Engineer: The target is the universal stress protein from Saccharospirillum salsuginis, with this sequence: MGLMYTKILVPLDLNEGSFADKAVVAARDLAQQFNAELFLLTVVPGFEMPLVATYFPEQAHQAMMTDAREAVEAEAETVLKGSGVTYHCLVKEGKPVEAIQTEARRLGVDLVVMASHKRRRLERVALGAVTNKVVAQSDVPVLVIKP

The starting minibinder is: PYVYVARNEDADEAPFDADDPDSPLLALFPPPRATLDDAERDLRRFARILLGPDFPYRVVRPGEPPQ

Predicted complex (target, then binder):
Amino acid sequence: MGLMYTKILVPLDLNEGSFADKAVVAARDLAQQFNAELFLLTVVPGFEMPLVATYFPEQAHQAMMTDAREAVEAEAETVLKGSGVTYHCLVKEGKPVEAIQTEARRLGVDLVVMASHKRRRLERVALGAVTNKVVAQSDVPVLVIKP
Amino acid sequence: PYVYVARNEDADEAPFDADDPDSPLLALFPPPRATLDDAERDLRRFARILLGPDFPYRVVRPGEPPQ
Repeated sequence: MGLMYTKILVPLDLNEGSFADKAVVAARDLAQQFNAELFLLTVVPGFEMPLVATYFPEQAHQAMMTDAREAVEAEAETVLKGSGVTYHCLVKEGKPVEAIQTEARRLGVDLVVMASHKRRRLERVALGAVTNKVVAQSDVPVLVIKP
Repeated sequence: PYVYVARNEDADEAPFDADDPDSPLLALFPPPRATLDDAERDLRRFARILLGPDFPYRVVRPGEPPQ
């Protein structure tokens, strides 16, 4: 029996709007052909509780997590509505590369789909820092989509 | 090591560069145990799906002539 892709992880940077769309669109098209599940993952920077007394950080942290979930769900609906693709929206807090690799293992994904970024003018590396590290550390194939 | 999709033209060995408007459309980075043959096979499947069956493209391995 040949291997088919069954679970696809799509890390999204919601601050990069149009780049996120391209990765989700590509993953959608692949998932339709393979009848695979999509896992859309956004990672919110880790907030340590050192600022509770200064900014009511619990309320700000809850708002950020709520906003992130609403944003990823809205993106999923925009791209995946009517596609017939089974998808799941995940919001994690922490370091992006670590969260991506941890979720990839936990979910048993067999493909990661990412877009590259153009905002790193000084470095102008092809993959961006997060994507480059994911590619270097991944136990599964990583497909990189040009924006 | 990776493989990528280039447009069908005379661009020789253009490396994948997401910031270069002339660079390829897709790149596939296999995990450590996969071969480049496996990666090329899968990239061709992805390109057929994402670019369409009639899109003129080539799959390239860096340091090899275009196919």

Analyst: Every structure and every effect on binding discussed here comes from computer prediction, not measurement.

Engineer: Would D17M, A27G and F29Y together be a predicted gain or loss for binding?

Analyst: A large loss, with no reliable placement for the mutant. In the starting binder, strand residues A27 and F29 form backbone hydrogen bonds with target V144 and V142, and F29 rests against target L127, V135 and V144. Loop residue D17 is peripheral. Glycine may loosen the strand, and tyrosine's hydroxyl may suit that greasy patch poorly, but their effects can't be separated.

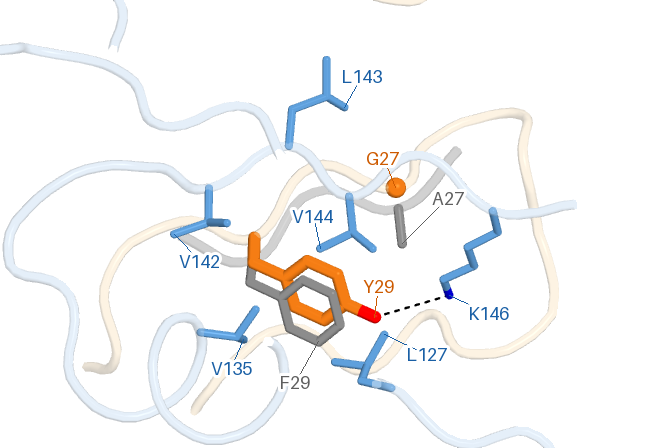
F29Y and A27G near target L127, V135, V142 and V144, with old side chains gray, new ones orange and target residues blue. In every panel, a dashed line is a polar contact in that particular model; the text counts only contacts that most of the models share.

Engineer: Does P24V strengthen the binder's predicted hold?

Analyst: Yes, and this mutant becomes the parent sequence. The loop proline only grazes target K146, whereas valine lies against target R124. Binder Y2 and Y4 also reach target V125, although binder F16 and D20 give up contacts. Removing proline's rigid ring may let the loop settle differently.

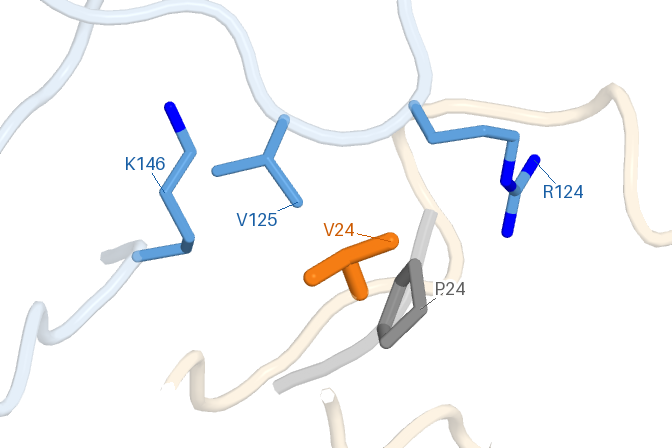
P24V beside target R124, V125 and K146.

Engineer: Suppose P21E, L25G and L50M are introduced. What happens to binding?

Analyst: It would probably weaken. Binder P21 skims an arginine-rich stretch of the target, but glutamate finds no lasting partner there. G25 keeps the backbone bond to target K146, and M50, in the helix, still meets target A26 and L30. The binder moves, trading its Y2 and Y4 contacts for new ones through N8. Extra loop flexibility could be the cost.

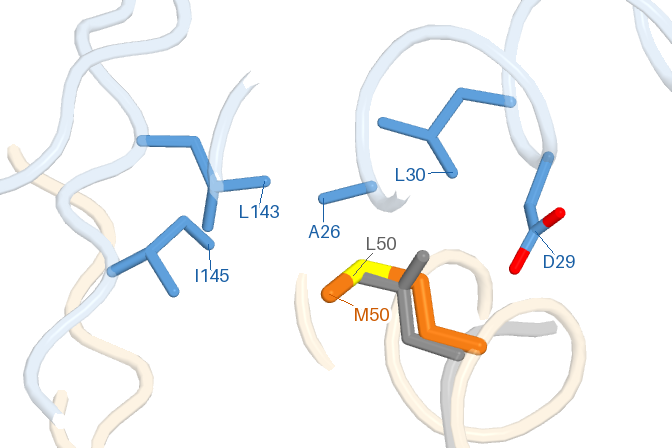
L50M near target A26, D29 and L30.

Engineer: With F16K, L26F and A27P, is predicted binding tightened or loosened?

Analyst: Greatly loosened, and the complex can't be modelled with confidence. Binder F16 and L26 make only glancing contact in the parent sequence, but A27 pairs its backbone with target V144. Proline lacks the amide hydrogen used in strand pairing, so it is my main suspect, though it isn't tested alone.

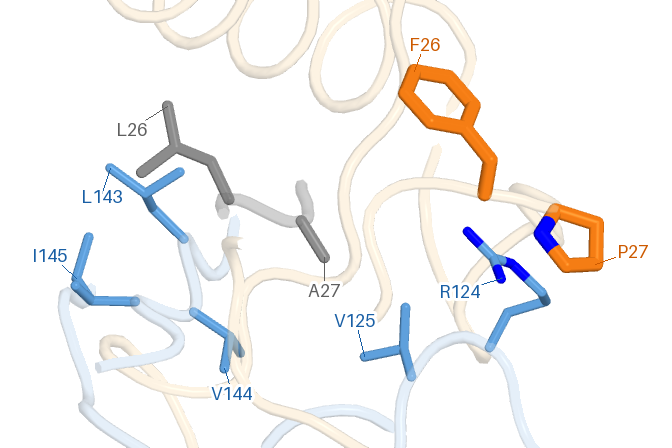
A27P and L26F, laid onto the earlier design's pose, near target V125, L143, V144 and I145.

Engineer: Would D20I with P31V be a gain or a loss?

Analyst: A large predicted loss. Loop position 20 stays marginal with either residue. Binder P31, just past the strand, nestles against target D139, V140 and P141, and valine keeps none of that. The binder also repositions, losing its Y2 and Y4 contacts. Proline's fixed shape may be what holds this end in place.

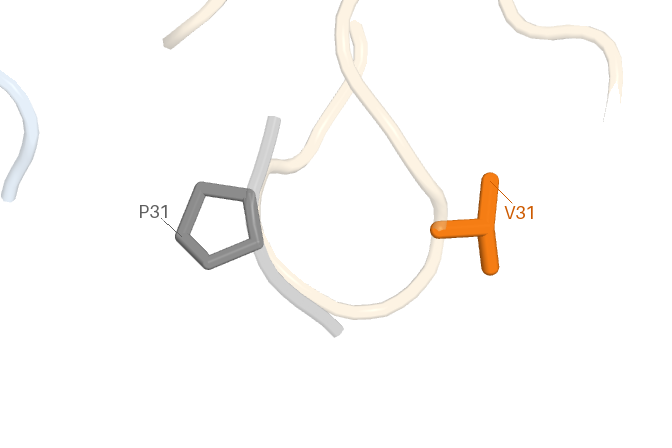
P31V, with the old binder laid onto the new pose and no target residue close enough to draw.

Engineer: Do L28F, P30V and T35S strengthen the hold?

Analyst: Yes, binding is predicted to improve, and all three enter the parent sequence. On the strand, L28 touches only target L143, while the broader phenylalanine spans P141, V142 and L143. V30 sits more firmly against target P141 than proline does, and valine generally suits strands. Loop position 35 stays out of contact. The binder shifts, with N8 and A11 reaching target V135 as Y2 and Y4 let go. Better hydrophobic coverage is a plausible explanation.

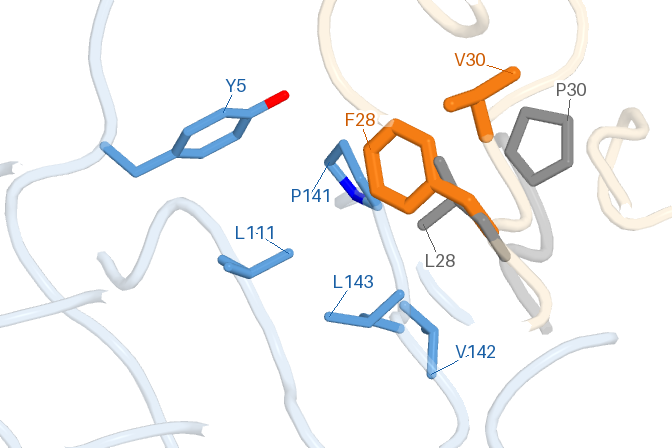
L28F and P30V near target P141, V142 and L143.

Engineer: Suppose P15Q is introduced. What happens?

Analyst: Probably little change, so the parent sequence stays. Neither residue at this loop position makes a consistent contact with the target.

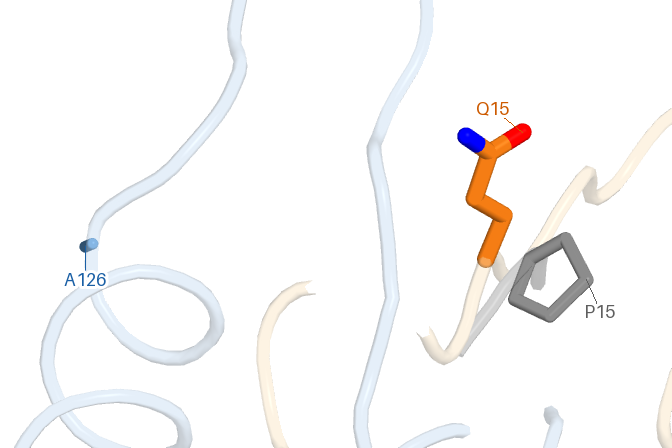
P15Q near target A126.

Engineer: With L43G, is binding tightened or loosened?

Analyst: Sharply loosened, by the look of the prediction. The leucine merely brushes target L143, so the loss of that contact hardly explains it. Glycine destabilizes helices and removes a side chain that may support the binder's own core. The distant contacts of binder N8 and A11 vanish too, which fits a structural role.

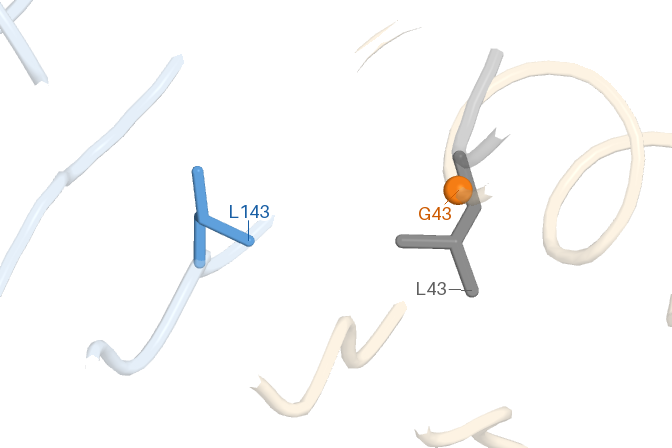
L43G beside target L143.

Engineer: Would A11V with D17L be a gain or a loss?

Analyst: Neither, as modelled. Binder V11 keeps target V135 and adds N132, but L17 loses the backbone bond to target K146, and binder F16 leaves target V144 and K146. These loop changes may offset each other.

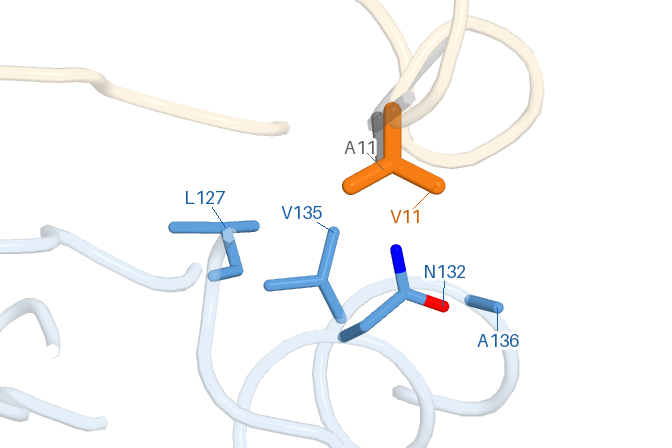
A11V near target L127, N132, V135 and A136.

Engineer: Do V30A, L43T and F46I strengthen the hold?

Analyst: No, predicted binding gets much weaker. Binder A30 no longer reaches target P141, and T43 loses the slight touch on target L143. In the helix, F46 spans target Y5, L30, F34 and L143, while isoleucine retains only L30 and L143. The binder moves and its N8 and A11 contacts disappear. Each mutation removes hydrophobic bulk, so all may contribute.

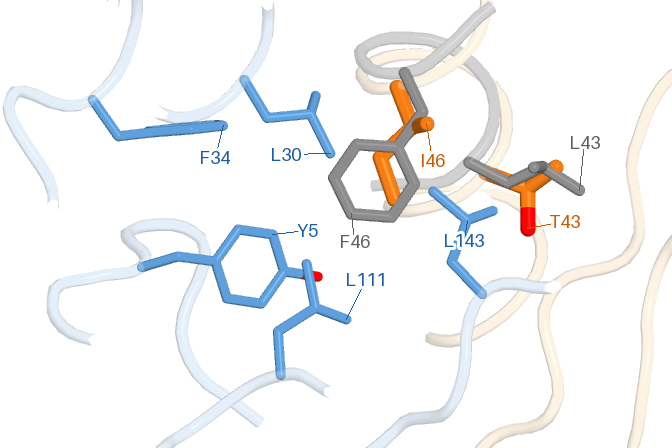
F46I and L43T near target Y5, L30, F34 and L143.

Engineer: Suppose A18E and L25E are introduced. What happens?

Analyst: Probably very little. Binder E18 only skirts target K118, R120 and K146. E25 keeps its backbone bond to K146 and adds a salt bridge, while binder D20 loses its bond to that lysine. Exposed charge pairs often give little net benefit because water competes for them.

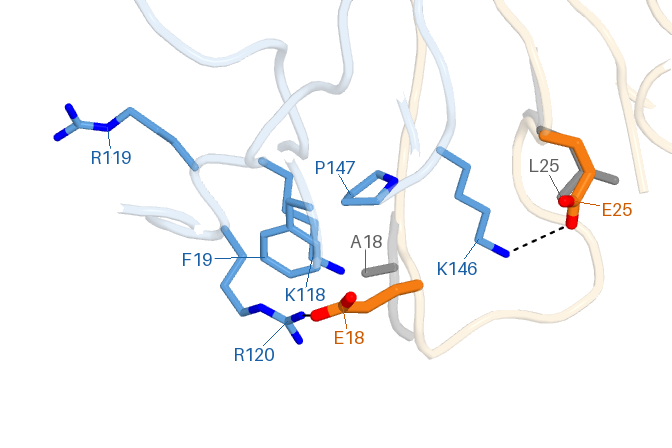
A18E and L25E near target K118, R120, K146 and P147.

Engineer: With R45Q, is binding tightened or loosened?

Analyst: Seemingly neither, in the prediction. Both side chains lean from the binder's helix onto target F34, which suggests the positive charge isn't needed.

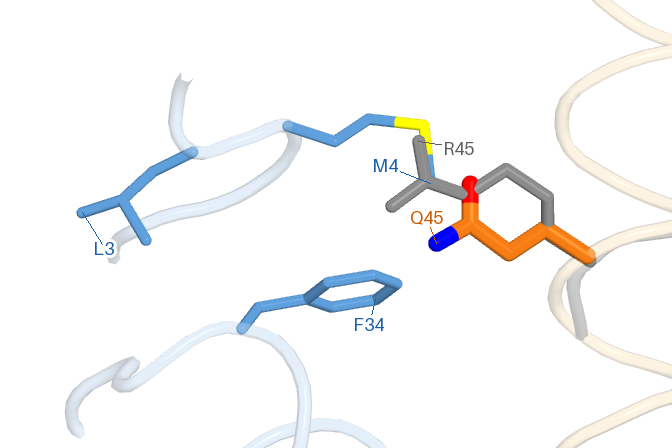
R45Q near target L3, M4 and F34.

Engineer: Would A18L be a gain or a loss?

Analyst: Neither is predicted. Alanine scarcely reaches target K146, while leucine lies along both K118 and K146. Extra contact with flexible surface lysines apparently adds little.

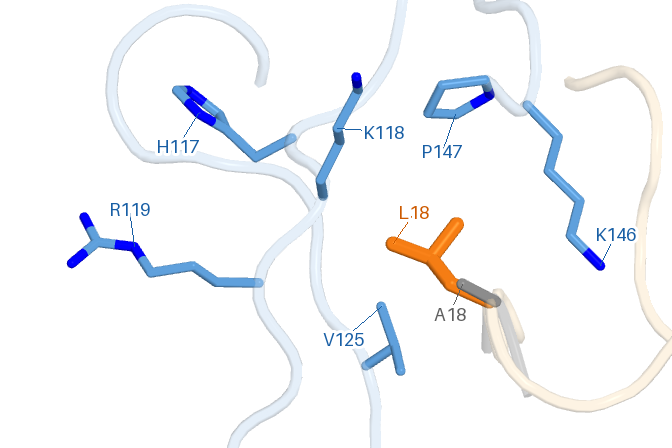
A18L near target K118, K146 and P147.

Engineer: Do N8H and F46Y strengthen the hold?

Analyst: No, binding is expected to get much weaker. In its loop, binder N8 touches target V135 and hydrogen bonds to the backbone of S138, and histidine does neither. Y46 keeps target L30, F34 and L143 but loses Y5, and the binder is displaced. Either the lost bond or a hydroxyl in a hydrophobic pocket could be responsible.

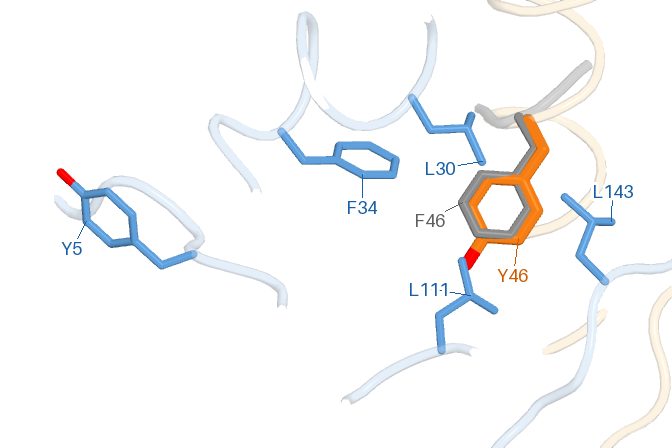
F46Y near target Y5, L30, F34 and L143.

Engineer: Suppose N8D, F28L and S35T are introduced. What happens?

Analyst: Binding would probably weaken. Binder D8 stays against target V135 but loses the bond to S138, perhaps because aspartate lacks asparagine's hydrogen-donating amide. L28 shrinks back to target L143 alone, and T35 remains out of contact. This fits a benefit from F28, though the change at position 8 prevents a clean test.

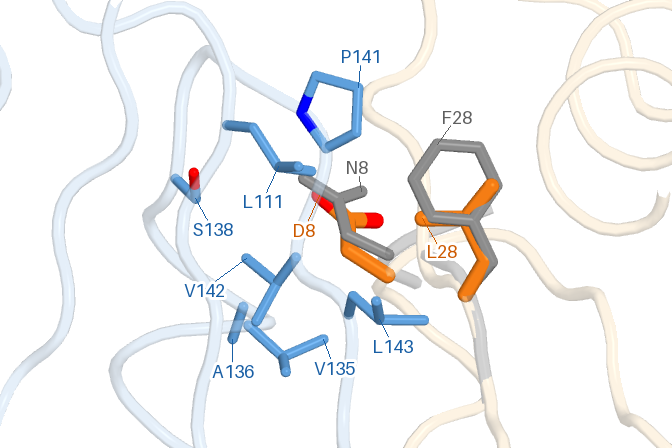
F28L and N8D near target V135, S138, P141, V142 and L143.

Engineer: With A11L and A27K, is binding tightened or loosened?

Analyst: Tightened, going by the prediction, and both join the parent sequence. Binder L11 actually loses alanine's contact with target V135. K27 preserves the strand pairing with target V144, lays its long side chain against L127 and hydrogen bonds to the backbone of A126. Binder P15 and F16 also find new contacts, with target V125, I145 and P147. Lysine looks the likelier contributor, but it isn't isolated.

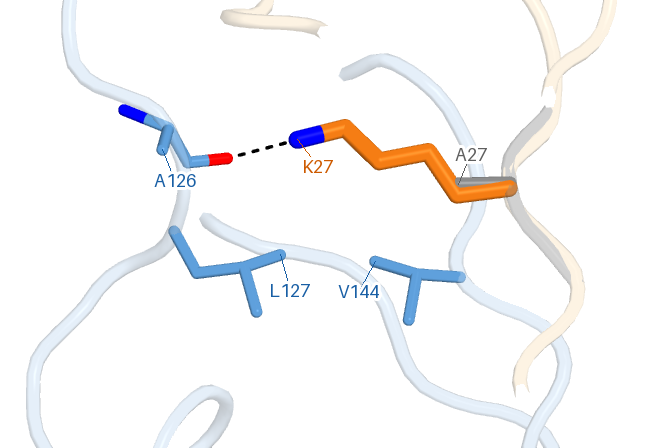
A27K beside target A126, L127 and V144.

Engineer: Would R45H be a gain or a loss?

Analyst: Neither, as computed. The arginine now rests on target L3, and histidine meets M1 and F34 instead. Binder K27 loses its bond to target A126 with no evident penalty, so that bond may be dispensable.

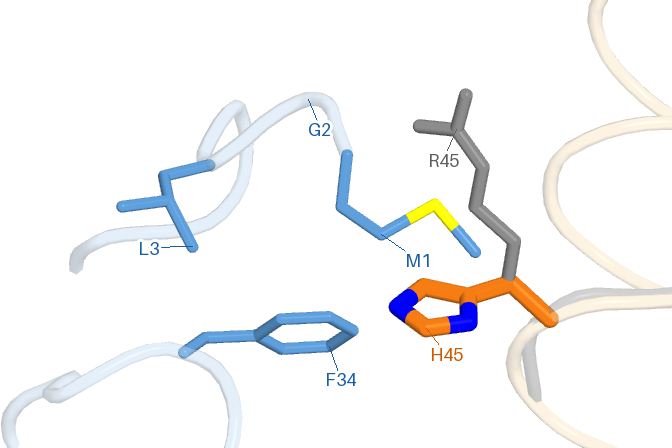
R45H near target M1, L3 and F34.

Engineer: Which design is best overall?

Analyst: The one carrying A11L, P24V, A27K, L28F, P30V and T35S. It has a confidently modelled interface and is predicted to bind far better than the start: PYVYVARNEDLDEAPFDADDPDSVLLKFFVPPRASLDDAERDLRRFARILLGPDFPYRVVRPGEPPQ

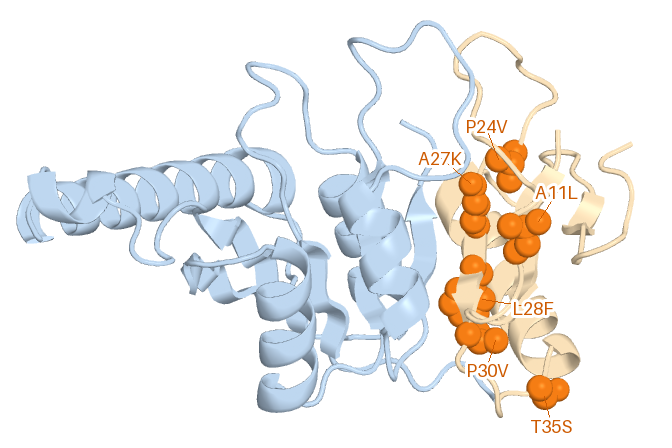
The final complex, with the target pale blue, the binder pale orange and side chains that differ from the start as orange spheres.

Engineer: What does this target want from a binder?

Analyst: The predictions favor a strand whose backbone, at binder positions 27 and 29, pairs with target V144 and V142, supported by loop bonds to target K146. They favor hydrophobic side chains along it: F28 and V30 over target P141 to L143, and F29 against target L127, V135 and V144. Lysine suits position 27, proline 31, and asparagine 8, where it bonds to the target's backbone.

The helix covers a second hydrophobic patch around target Y5, L30 and F34, using binder F46, I49 and L50, with L43 probably supporting the fold. Binder positions 15, 18 and 45 tolerate the substitutions tried, without benefit.

The clearest thing to avoid is glycine at 43. The predictions also disfavor glycine or proline at 27, tyrosine at 29 or 46, smaller residues at 28, 30 or 46, and replacing N8 or P31, although that evidence comes from mutants with several changes at once.